# Mutational analysis of an antibody Fv against a putative membrane protein insertion efficiency factor

The target, a putative membrane protein insertion efficiency factor from Phenylobacterium zucineum, has the sequence: MNLYESCVRGALRAYKLTLSPLIGRQCRFFPTCSEYAAEALIGHGPVRGSWLTVRRLCRCHPWGPSGWDPPPPPRRKGAKWTCET

The starting antibody Fv is: VH: QVQLVESGGGVVRPGRSLRLSCAASGFTFYYYEMNWVRQAPGKGLEWVAYISPYTGTKYYRDSVKGRFTISRDDSKNTLYLQMNSLRTEDTAVYYCARDDGPYPDEDYYVHLLAVWGLGTTVTVSS VL: DIVMTQSPLSLSVTPGEPASISCRSSQSLVHYDGYNSLDWYLQKPGHSPQLLIYLASYEASGVPDRFSGSGSGTEYTLKISRVEAEDVGVYYCMQRFGPPFTFGQGTKLEIK

Computed backbone of the complex, before any changes:
């Protein structure tokens, strides 16, 4: 586990211990926005992860949609999902 | 070859504990969401628990909350289910399943139980 | 919890004839991107479940063309255009709209 990943996990923990109780139950999606952000930043790196997080935050409002919305896995070069054998 | 192999099942009395393991091979376990799904004898499928990659975010069905704990050890490529305070209704074949799927568009990933293990049998009886 | 109800629970079909299995959810399964969060699985006797259809209508890799899925919202259908002996087993629908994820009761397909 590199330093970047440790910092992101630490920031999530700090957020959940301090600000999360105050901001609370605003997220209509699973996982929550903070969990999404940590997962996206670790999986995709700081640039793509931040973009995914911003887009998730735009979806996460009181009048918006709900449901299962984890971040996508990073795309892997040479690996493809196909509908054929 | 992608493979999931469960172990740790057995016969136990109510109130006791078991720990199930799911050994993963043929893929990079660290990147994948993982699930436990069970099937009571002669009954249908029942989702039990989920664990996310990286952060280990967990969800459980209500009937097992507080009794079961899903966990992962990415250094050993192994998924675990710690089952405490077992009841007779927990008797089932337990499958581990990897979430996997396509991207129908850039920002939407389909979360499918596309890879299943062989199952391990848990019997809770007096 | 989202309740998934399958109909029929048991089905006996002459080889070569069509079969149809329905699945109803207690709430809409439509994701914010417009996709239906419903998957179909087949469990052949003595085997682990295998994925057949995802997002209500998309065929998984290696699934024969005779399987098709349709529906949206709260009602979904799996159709087999020509049932073969290898199609016997129990068919399950599953919602992936949100935890706790839930399956239908299963539909057992048998050959007459």
């Amino acid at each position: 586990m590199n330093l970047y990943e440790s910092c992101v996990r630490g920031a999530l923990r700090a957020y959940k211990l301090t600000l999360s109780p105050l901001i609370g139950r605003q997220c209509r999606f699973f996982p929550t926005c903070s969990e999404y952000a940590a997962e996206a930043l670790i999986g995709h790196g700081p640039v793509r992860g931040s973009w995914l997080t911003v887009r998730r935050l735009c979806r996460c409002h009181p009048w918006g949609p709900s449901g299962w919305d984890p971040p996508p896995p990073p795309r892997r070069k040479g690996a493809k999902w196909t509908c054929e054998t | 070859q992608v493979q999931l192999v469960e172990s740790g099942g057995g016969v136990v009395r109510p109130g006791r504990s078991l720990r199930l393991s799911c050994a993963a091979s043929g893929f990079t376990f660290y990147y994948y969401e993982m699930n436990w799904v069970r099937q009571a004898p002669g009954k249908g499928l029942e989702w039990v628990a989920y664990i996310s990659p990286y952060t280990g975010t967990k969800y459980y069905r209500d009937s097992v909350k507080g009794r079961f704990t899903i966990s992962r050890d990415d250094s050993k490529n192994t998924l675990y289910l710690q089952m405490n305070s077992l009841r007779t209704e927990d008797t089932a074949v337990y499958y581990c399943a990897r979430d996997d799927g396509p991207y129908p568009d850039e920002d939407y990933y389909v979360h499918l139980l596309a890879v299943w293990g062989l199952g391990t049998t848990v019997t809770v009886s007096s | 919890d989202i309740v998934m109800t399958q109909s029929p629970l048991s089905l006996s079909v002459t080889p070569g004839e069509p079969a149809s299995i329905s699945c109803r959810s207690s709430q809409s399964l439509v994701h914010y991107d417009g996709y239906n969060s419903l998957d179909w699985y087949l469990q052949k006797p003595g085997h682990s479940p295998q994925l057949l259809i995802y997002l209500a209508s998309y065929e998984a890799s290696g699934v024969p063309d005779r399987f098709s899925g349709s529906g949206s919202g709260t009602e979904y259908t799996l159709k087999i255009s020509r049932v073969e002996a290898e199609d016997v087993g129990v068919y399950y629908c599953m919602q992936r709209f949100g935890p706790p994820f839930t399956f239908g009761q299963g539909t057992k397909l048998e050959i007459k």

Numbering is sequential along each chain. Binder residues are marked VH or VL, and unmarked residues belong to the target. The site combines a helical face (E5, R9, L12 and residues from E35 to G43) with loops bearing F29, F30, W68, the prolines P70 to P74, and W81.

All structures and outcomes here come from computation, with no affinity measured. Each round is compared with the parent, the best design so far, and its mutations are kept only if it replaces that parent.

## Round 1: VH D100S and VL R96H

VH D100 rests against W81, while VL R96 grazes W68. Substituting serine and histidine is predicted to impair binding slightly, so the starting design remains the parent. The variant cannot be placed reliably on the target, which leaves the cause open.

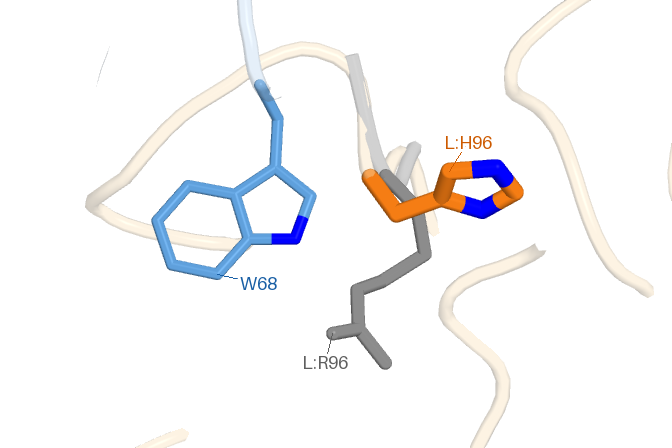
VL R96H is shown near W68, with the old side chain gray, the new one orange and the target blue. These views use one predicted model apiece and draw its polar contacts as dashes; only those that persist from model to model count as bonds in the text.

## Round 2: VH D100R and VL F97Y/F101Y

VH D100 contacts W81, VL F101 contacts W68, and VL F97 lies on G67 while pairing its backbone with that of W68. With arginine in VH and tyrosines in VL, predicted binding is weaker. No dependable structure emerges to show whether the reversed charge or the added hydroxyls matter.

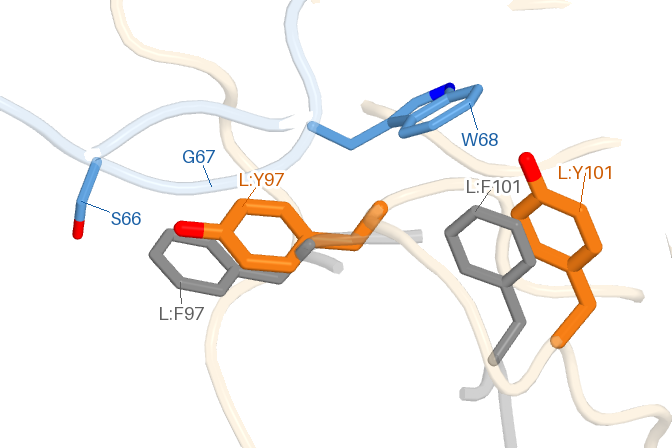
VL F97Y/F101Y appears with S66, G67 and W68.

## Round 3: VH Y54T/T57R/D100W

VH Y54 covers E39, I42 and G43 and hydrogen-bonds to R9 through its backbone; VH T57 meets E35, and VH D100 meets W81. The triple mutant is a poorer predicted binder. Its pose is uncertain, so lost aromatic cover on the helix is only a possible explanation.

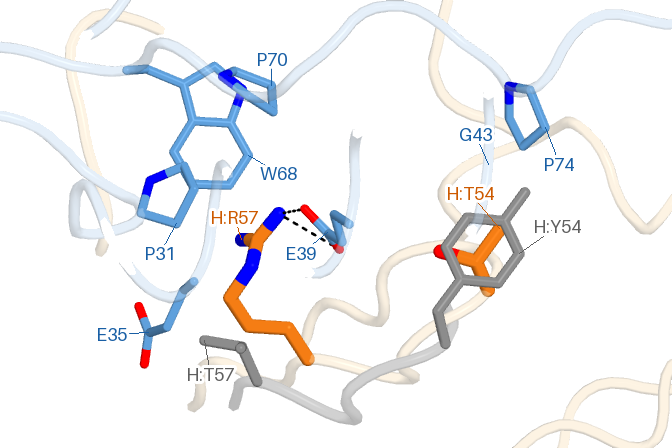
VH Y54T/T57R is drawn among target residues including E35, E39 and G43.

## Round 4: VH G101A/P102F

Both positions face W81, which VH G101 brushes and VH P102 contacts more fully. Enlarging them leaves predicted binding about the same. VH A101 reaches P73 and W81, and VH F102 meets C83, but VH D107 loses its salt bridge to R55. These changes may cancel.

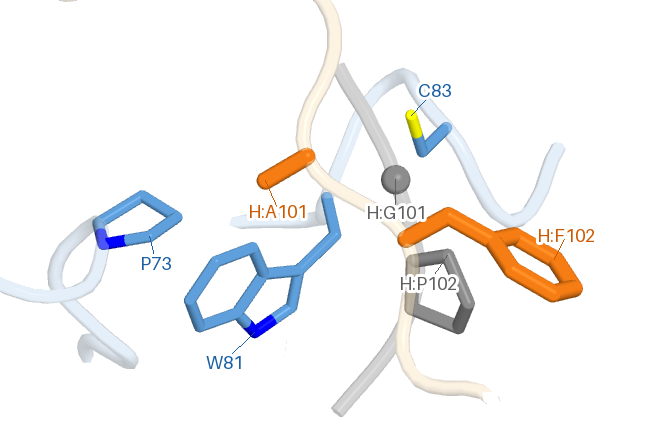
VH G101A/P102F is shown with P73, W81 and C83.

## Round 5: VH Y109F and VL Y32G/F97Q

VH Y109 lies along P72 and P73. VL Y32 contacts F29 and P65 and hydrogen-bonds to R59 and D69, while VL F97 engages G67 and the W68 backbone. The variant is about as likely to bind, by the model. Without a reliable pose, its tolerance of losing the VL rings is unexplained.

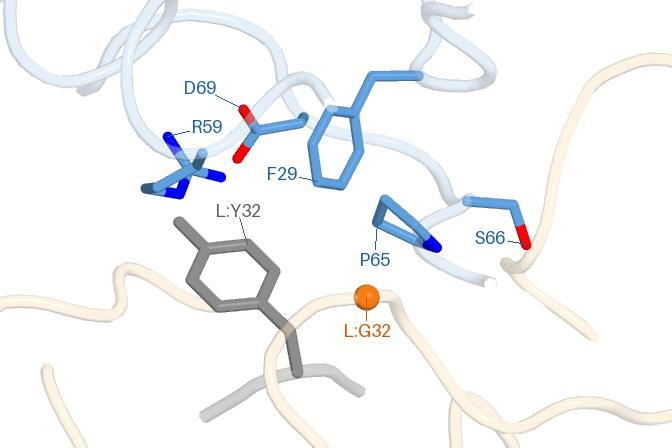
VL Y32G appears with F29, R59, P65, S66 and D69.

## Round 6: VH P102F/L112A

VH P102 and VH L112 both lean on W81. Enlarging the first and trimming the second makes little difference to predicted binding. VH F102 only skims W81 and VH A112 has no lasting contact, while VH T28 and VH V2 pick up E84 and T85. Contacts with the target's tail thus seem exchangeable.

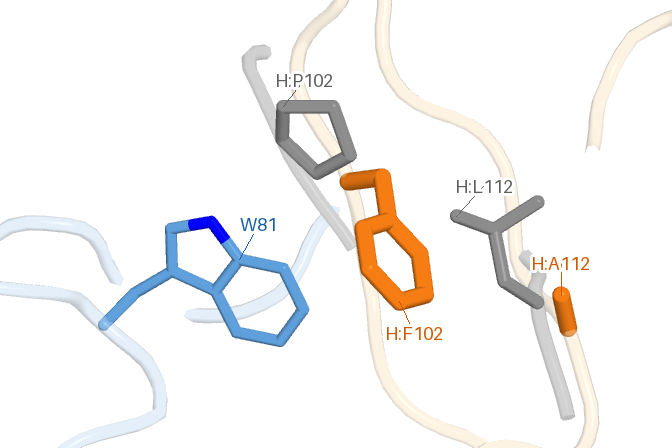
VH P102F/L112A is drawn beside W81.

## Round 7: VH Y50I/T55Y

VH Y50 adjoins W68, and VH T55 sits among L12, A38 and E39. With isoleucine and tyrosine in their places, predicted binding is essentially unchanged. VH I50 still meets W68, and VH Y55 extends to R9 and I42. Wider contact alone apparently guarantees no benefit.

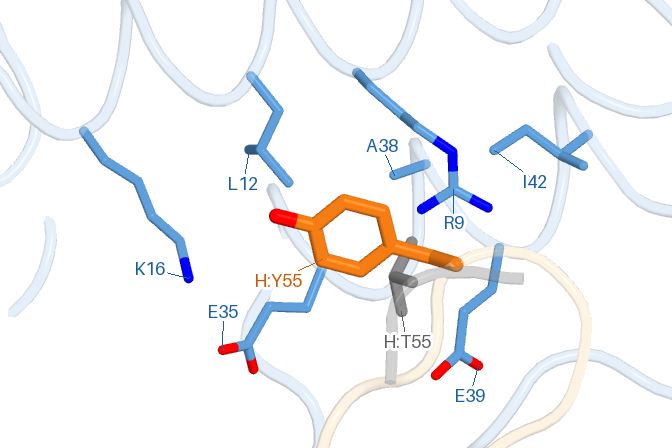
VH T55Y is shown with helical residues including R9, L12, A38, E39 and I42.

## Round 8: VH Y59W/D107G/H111K

VH Y59 touches F30 and W68, VH D107 forms salt bridges with R48 and R55, and VH H111 touches W68 and P70. The variant is a comparable predicted binder. Its placement is unresolved, although the result suggests that those salt bridges are dispensable or compensated.

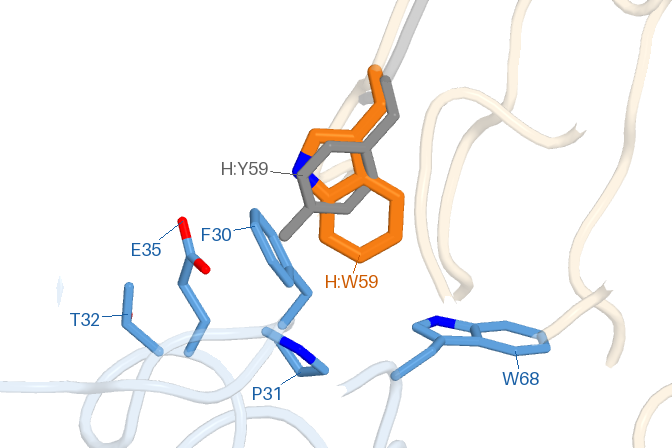
VH Y59W appears with F30, P31, T32, E35 and W68.

## Round 9: VH P102F/Y109H and VL H31F

VH P102 rests on W81, VH Y109 on P72 and P73, and VL H31 hydrogen-bonds to the W68 backbone. Together the mutations are predicted to improve binding, and the variant becomes the parent.

VL F31 spreads across F29, G67, W68 and D69, although VL Y32 loses D69. VH F102 meets A79, K80 and C83, and VH H109 retains P72. A nonpolar ring plausibly suits the aromatic patch around F29 and W68 better than histidine does, but no mutation is tested alone.

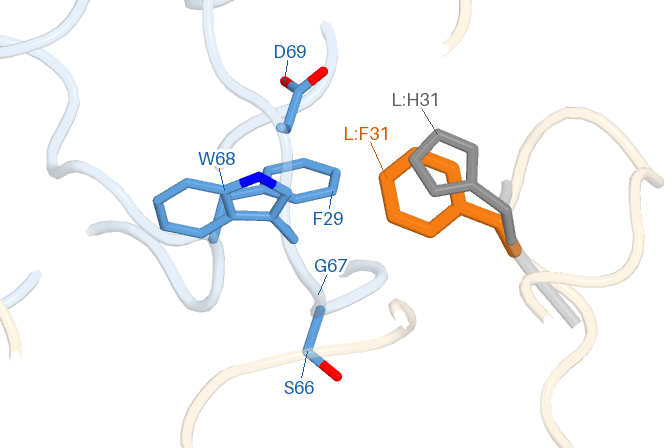
VL H31F is drawn with F29, S66, G67, W68 and D69.

## Round 10: VH F102I/H111S

In this parent, VH F102 contacts A79, K80 and C83, and VH H111 contacts P70. Isoleucine and serine leave predicted binding roughly level. Neither holds a stable contact, but the pose shifts, bringing VH T28 to T82 and C83 and VH Y31 to W81, perhaps in compensation.

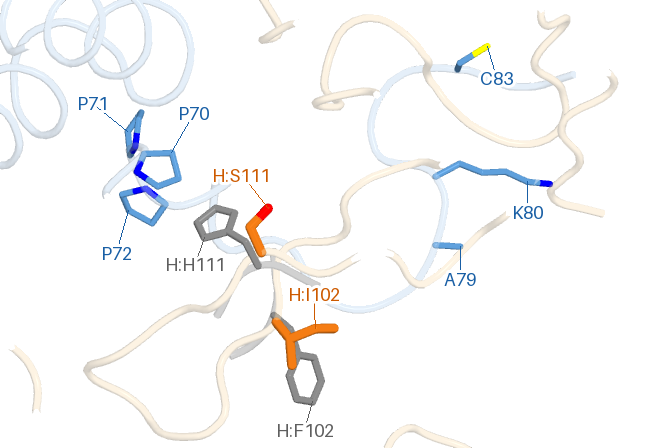
VH F102I/H111S is shown with P70 to P72, A79, K80 and C83.

## Round 11: VH T55I and VL G98E

VH T55 touches L12, A38 and E39, hydrogen-bonding to the last, while VL G98 scarcely reaches W68. The double mutant is predicted to bind more tightly and is carried forward.

VH I55 settles against L12, E35 and A38, and VL E98 lies against F30. Isoleucine keeps threonine's branched shape without the hydroxyl, which may suit the leucine and alanine enough to outweigh lost hydrogen bonding to E39. The added side chain at F30 could also contribute.

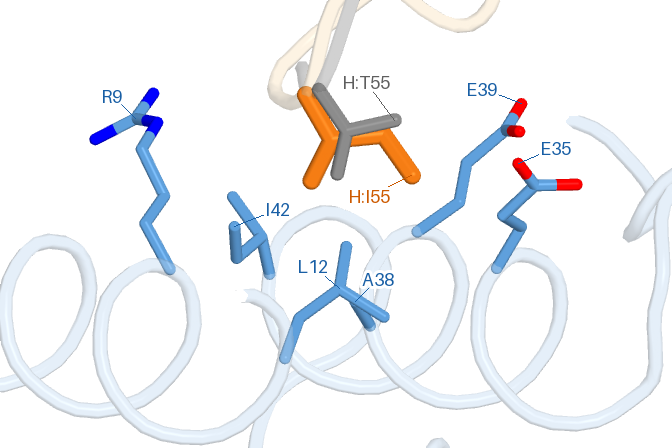
VH T55I appears with R9, L12, E35, A38, E39 and I42.

## Round 12: VL S61N/E98F

VL S61 makes glancing contact with W81, and VL E98 rests on F30. Changing them to asparagine and phenylalanine has little effect on predicted binding. VL N61 finds no consistent partner, while VL F98 touches F30 and G67. The glutamate's charge therefore seems unnecessary.

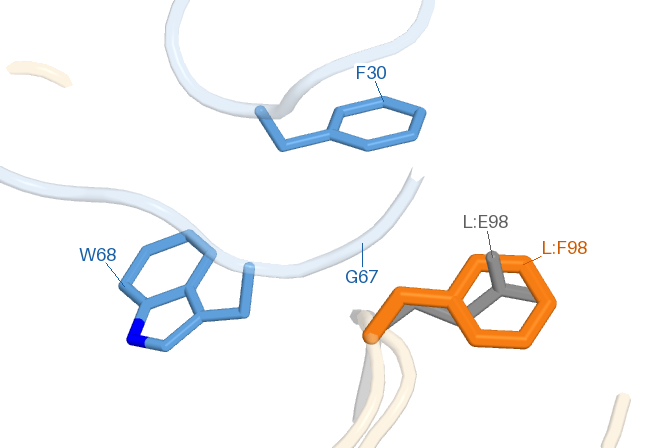
VL E98F is drawn beside F30, G67 and W68.

## Round 13: VL F31Y/P99V/F101V

All three original residues touch W68; VL F31 also covers F29, G67 and D69, and VL P99 meets F30. Predicted binding is far weaker after mutation.

VL Y31 hydrogen-bonds to the backbones of W68 and D69 but leaves F29. VL V99 keeps the proline's partners, whereas VL V101 hardly reaches W68. Looser packing around the target's aromatic residues is a likely cause, though it cannot be assigned to one position.

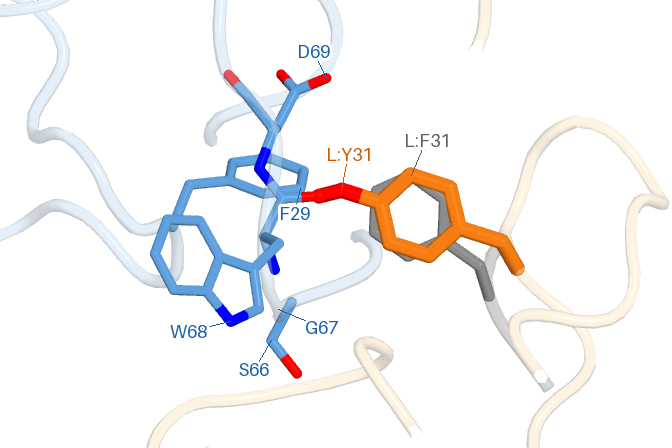
VL F31Y is shown with F29 and S66 to D69.

## Round 14: VH Y31D/H111Y

VH Y31 has no persistent target contact, and VH H111 sits against P70. With aspartate and tyrosine, the variant is a slightly better predicted binder and takes over as parent.

VH D31 touches P74 and forms a salt bridge with R76. VH Y111 spans P70 and P73 and hydrogen-bonds to the P71 backbone. Either may help: the charges are complementary, and proline rings pack well against aromatic faces. VH E33 now lies near the like-charged E39, possibly limiting the gain.

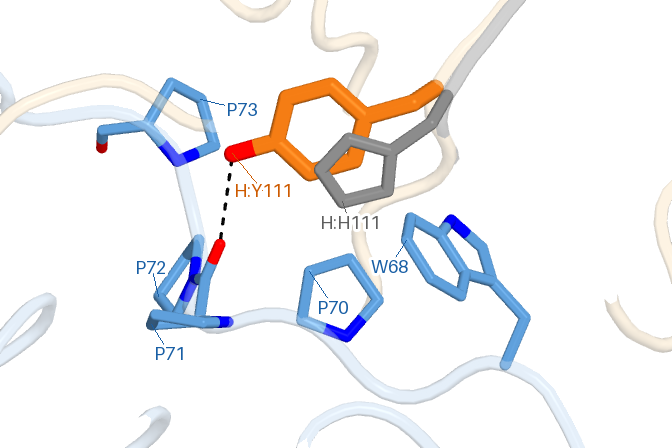
VH H111Y appears with W68 and P70 to P73.

## Round 15: VL S37L/F101P

VL S37 lacks a regular target partner, while VL F101 abuts W68. Leucine and proline produce no clear change in predicted binding. In a shifted pose, VL L37 remains uninvolved and VL P101 still contacts W68, suggesting that nonpolar packing here need not be aromatic.

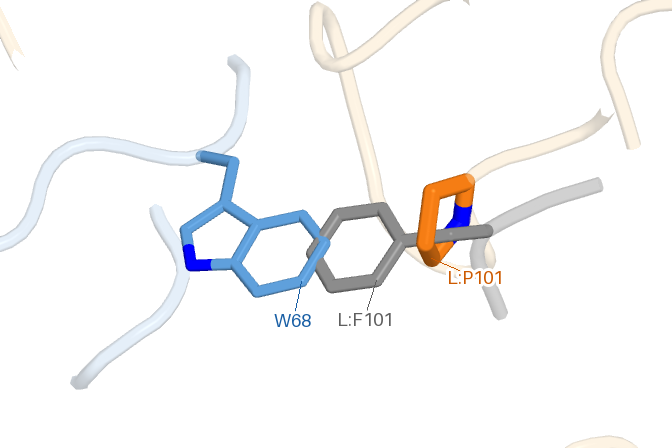
VL F101P is drawn next to W68.

## Round 16: VH E33P/Y108H and VL R96H

VH E33 is close to E39, VH Y108 has no sustained contact, and VL R96 grazes W68. The mutant is predicted to bind about as well as the parent. VH P33 removes the charge opposition without gaining a partner, and the histidines merely brush P72 and W68. The pose moves and VH Y30 loses its hydrogen bond to R9, which may offset any relief.

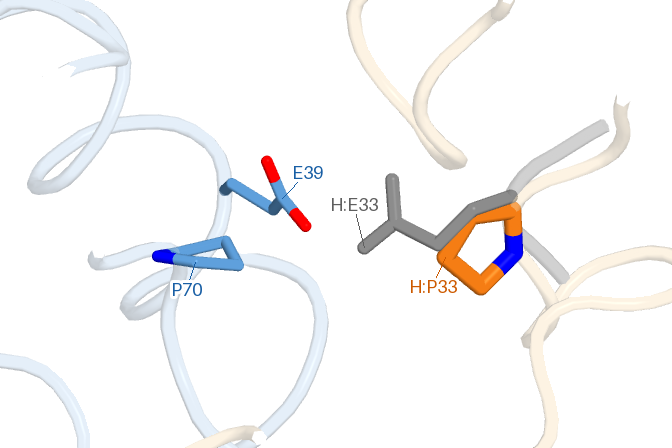
VH E33P is shown with E39 and P70.

## Round 17: VH F102P/Y111G

VH F102 now just skims C83 and E84, whereas VH Y111 engages P70, P73 and the P71 backbone. With proline and glycine, the Fv is less likely to bind, by the model.

The complex rearranges, placing VH P102 on W68 and P70 and leaving VH G111 without a stable contact. Losing the tyrosine plausibly costs more than losing the less engaged histidine did in round 10, although the proline may share responsibility.

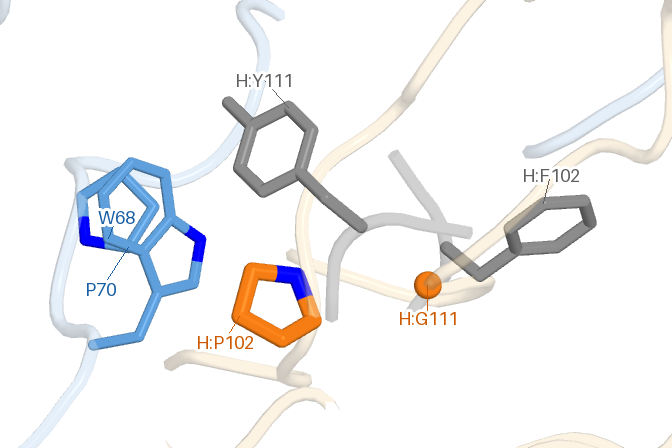
VH F102P/Y111G appears with W68 and P70, the old binder overlaid on the new pose.

## Round 18: VH H109Y and VL Y32W/F101Y

VH H109 lines P71 to P73 and hydrogen-bonds to the P70 backbone. VL Y32 contacts F29, R59 and P65, hydrogen-bonding to R59, and VL F101 meets W68. These larger side chains are predicted to impair binding greatly.

VH Y109 gives up P70 and P71 while bonding to R76, VL W32 keeps its packing without the R59 bond, and VL Y101 adds a hydrogen bond to W68. The salt bridge from VH D31 to R76 also disappears. The extra bulk may disturb a fit that the new bonds cannot restore.

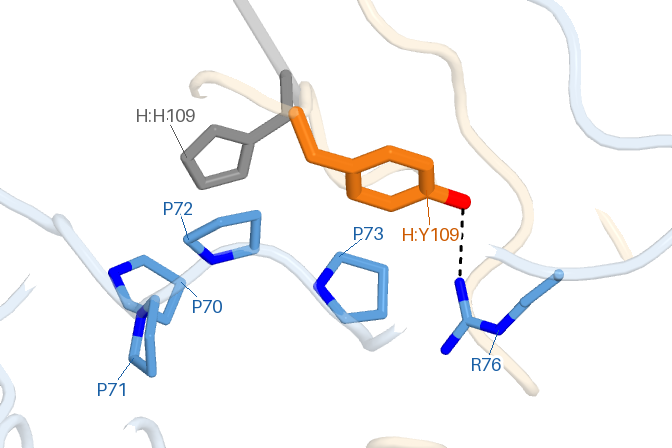
VH H109Y is drawn with P70 to P73 and R76.

## Round 19: VH Y30H/E33I and VL F97S

VH Y30 hydrogen-bonds to E5 and R9, VH E33 neighbors E39, and VL F97 covers G67 while bonding to the W68 backbone. The variant is predicted to bind more weakly.

VH H30 scarcely reaches R9, and VH I33 only brushes W68 and P70. VL S97 preserves the backbone bond but loses G67. Reduced reach at the helix and loop probably outweighs any benefit of removing the acid.

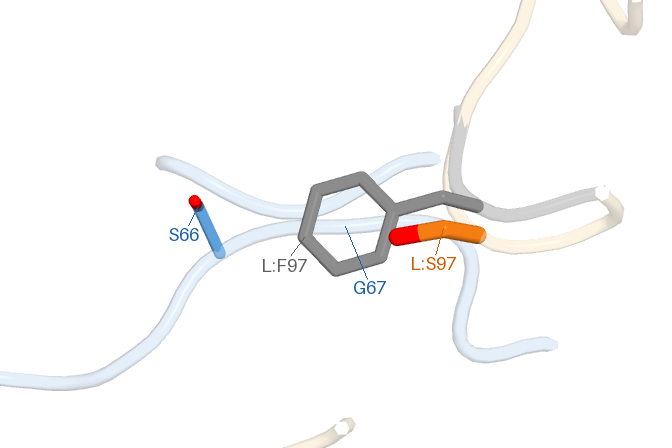
VL F97S is shown beside S66 and G67.

## The resulting design

The best design overall is the round 14 variant, which carries VH Y31D/T55I/P102F/Y109H/H111Y and VL H31F/G98E. Its predicted binding is far stronger than that of the start, and its interface is modelled with moderate confidence.

Its sequence is: VH: QVQLVESGGGVVRPGRSLRLSCAASGFTFYDYEMNWVRQAPGKGLEWVAYISPYIGTKYYRDSVKGRFTISRDDSKNTLYLQMNSLRTEDTAVYYCARDDGFYPDEDYHVYLLAVWGLGTTVTVSS VL: DIVMTQSPLSLSVTPGEPASISCRSSQSLVFYDGYNSLDWYLQKPGHSPQLLIYLASYEASGVPDRFSGSGSGTEYTLKISRVEAEDVGVYYCMQRFEPPFTFGQGTKLEIK

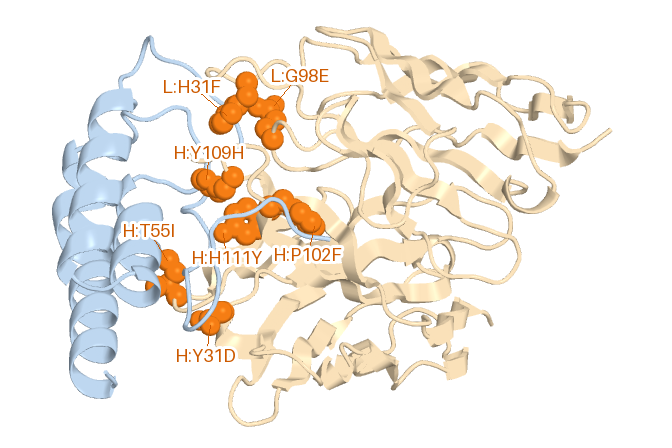
The whole complex shows the target in pale blue and the binder in pale orange, with side chains that differ from the start as orange spheres.

## What the target asks of a binder

Because mutations come in groups, preferences at single positions are inferences. Around F29, F30 and W68, the predictions favor close, largely nonpolar packing: phenylalanine at VL 31, supported by VL F97, VL P99, VH Y50 and VH Y59. VL 101 accepts phenylalanine or proline, and VL 98 reaches F30 with either glutamate or phenylalanine.

Along the target's prolines, they favor rings that also hydrogen-bond to the backbone, namely VH Y103, VH H109 and VH Y111, with VH D31 nearby to pair with R76. On the helical face, they favor a branched hydrophobic residue at VH 55, aromatic cover from VH Y54, and the polar reach of VH Y30 toward E5 and R9.

The predictions disfavor combinations that strip these rings, loosen the packing on F29 and W68, put valine or tyrosine at VL 101, or replace VH D100. Extra contacts with the tail beyond W81 bring no consistent advantage, and new hydrogen bonds appear to be a poor exchange for a close fit against the aromatic patch and the prolines.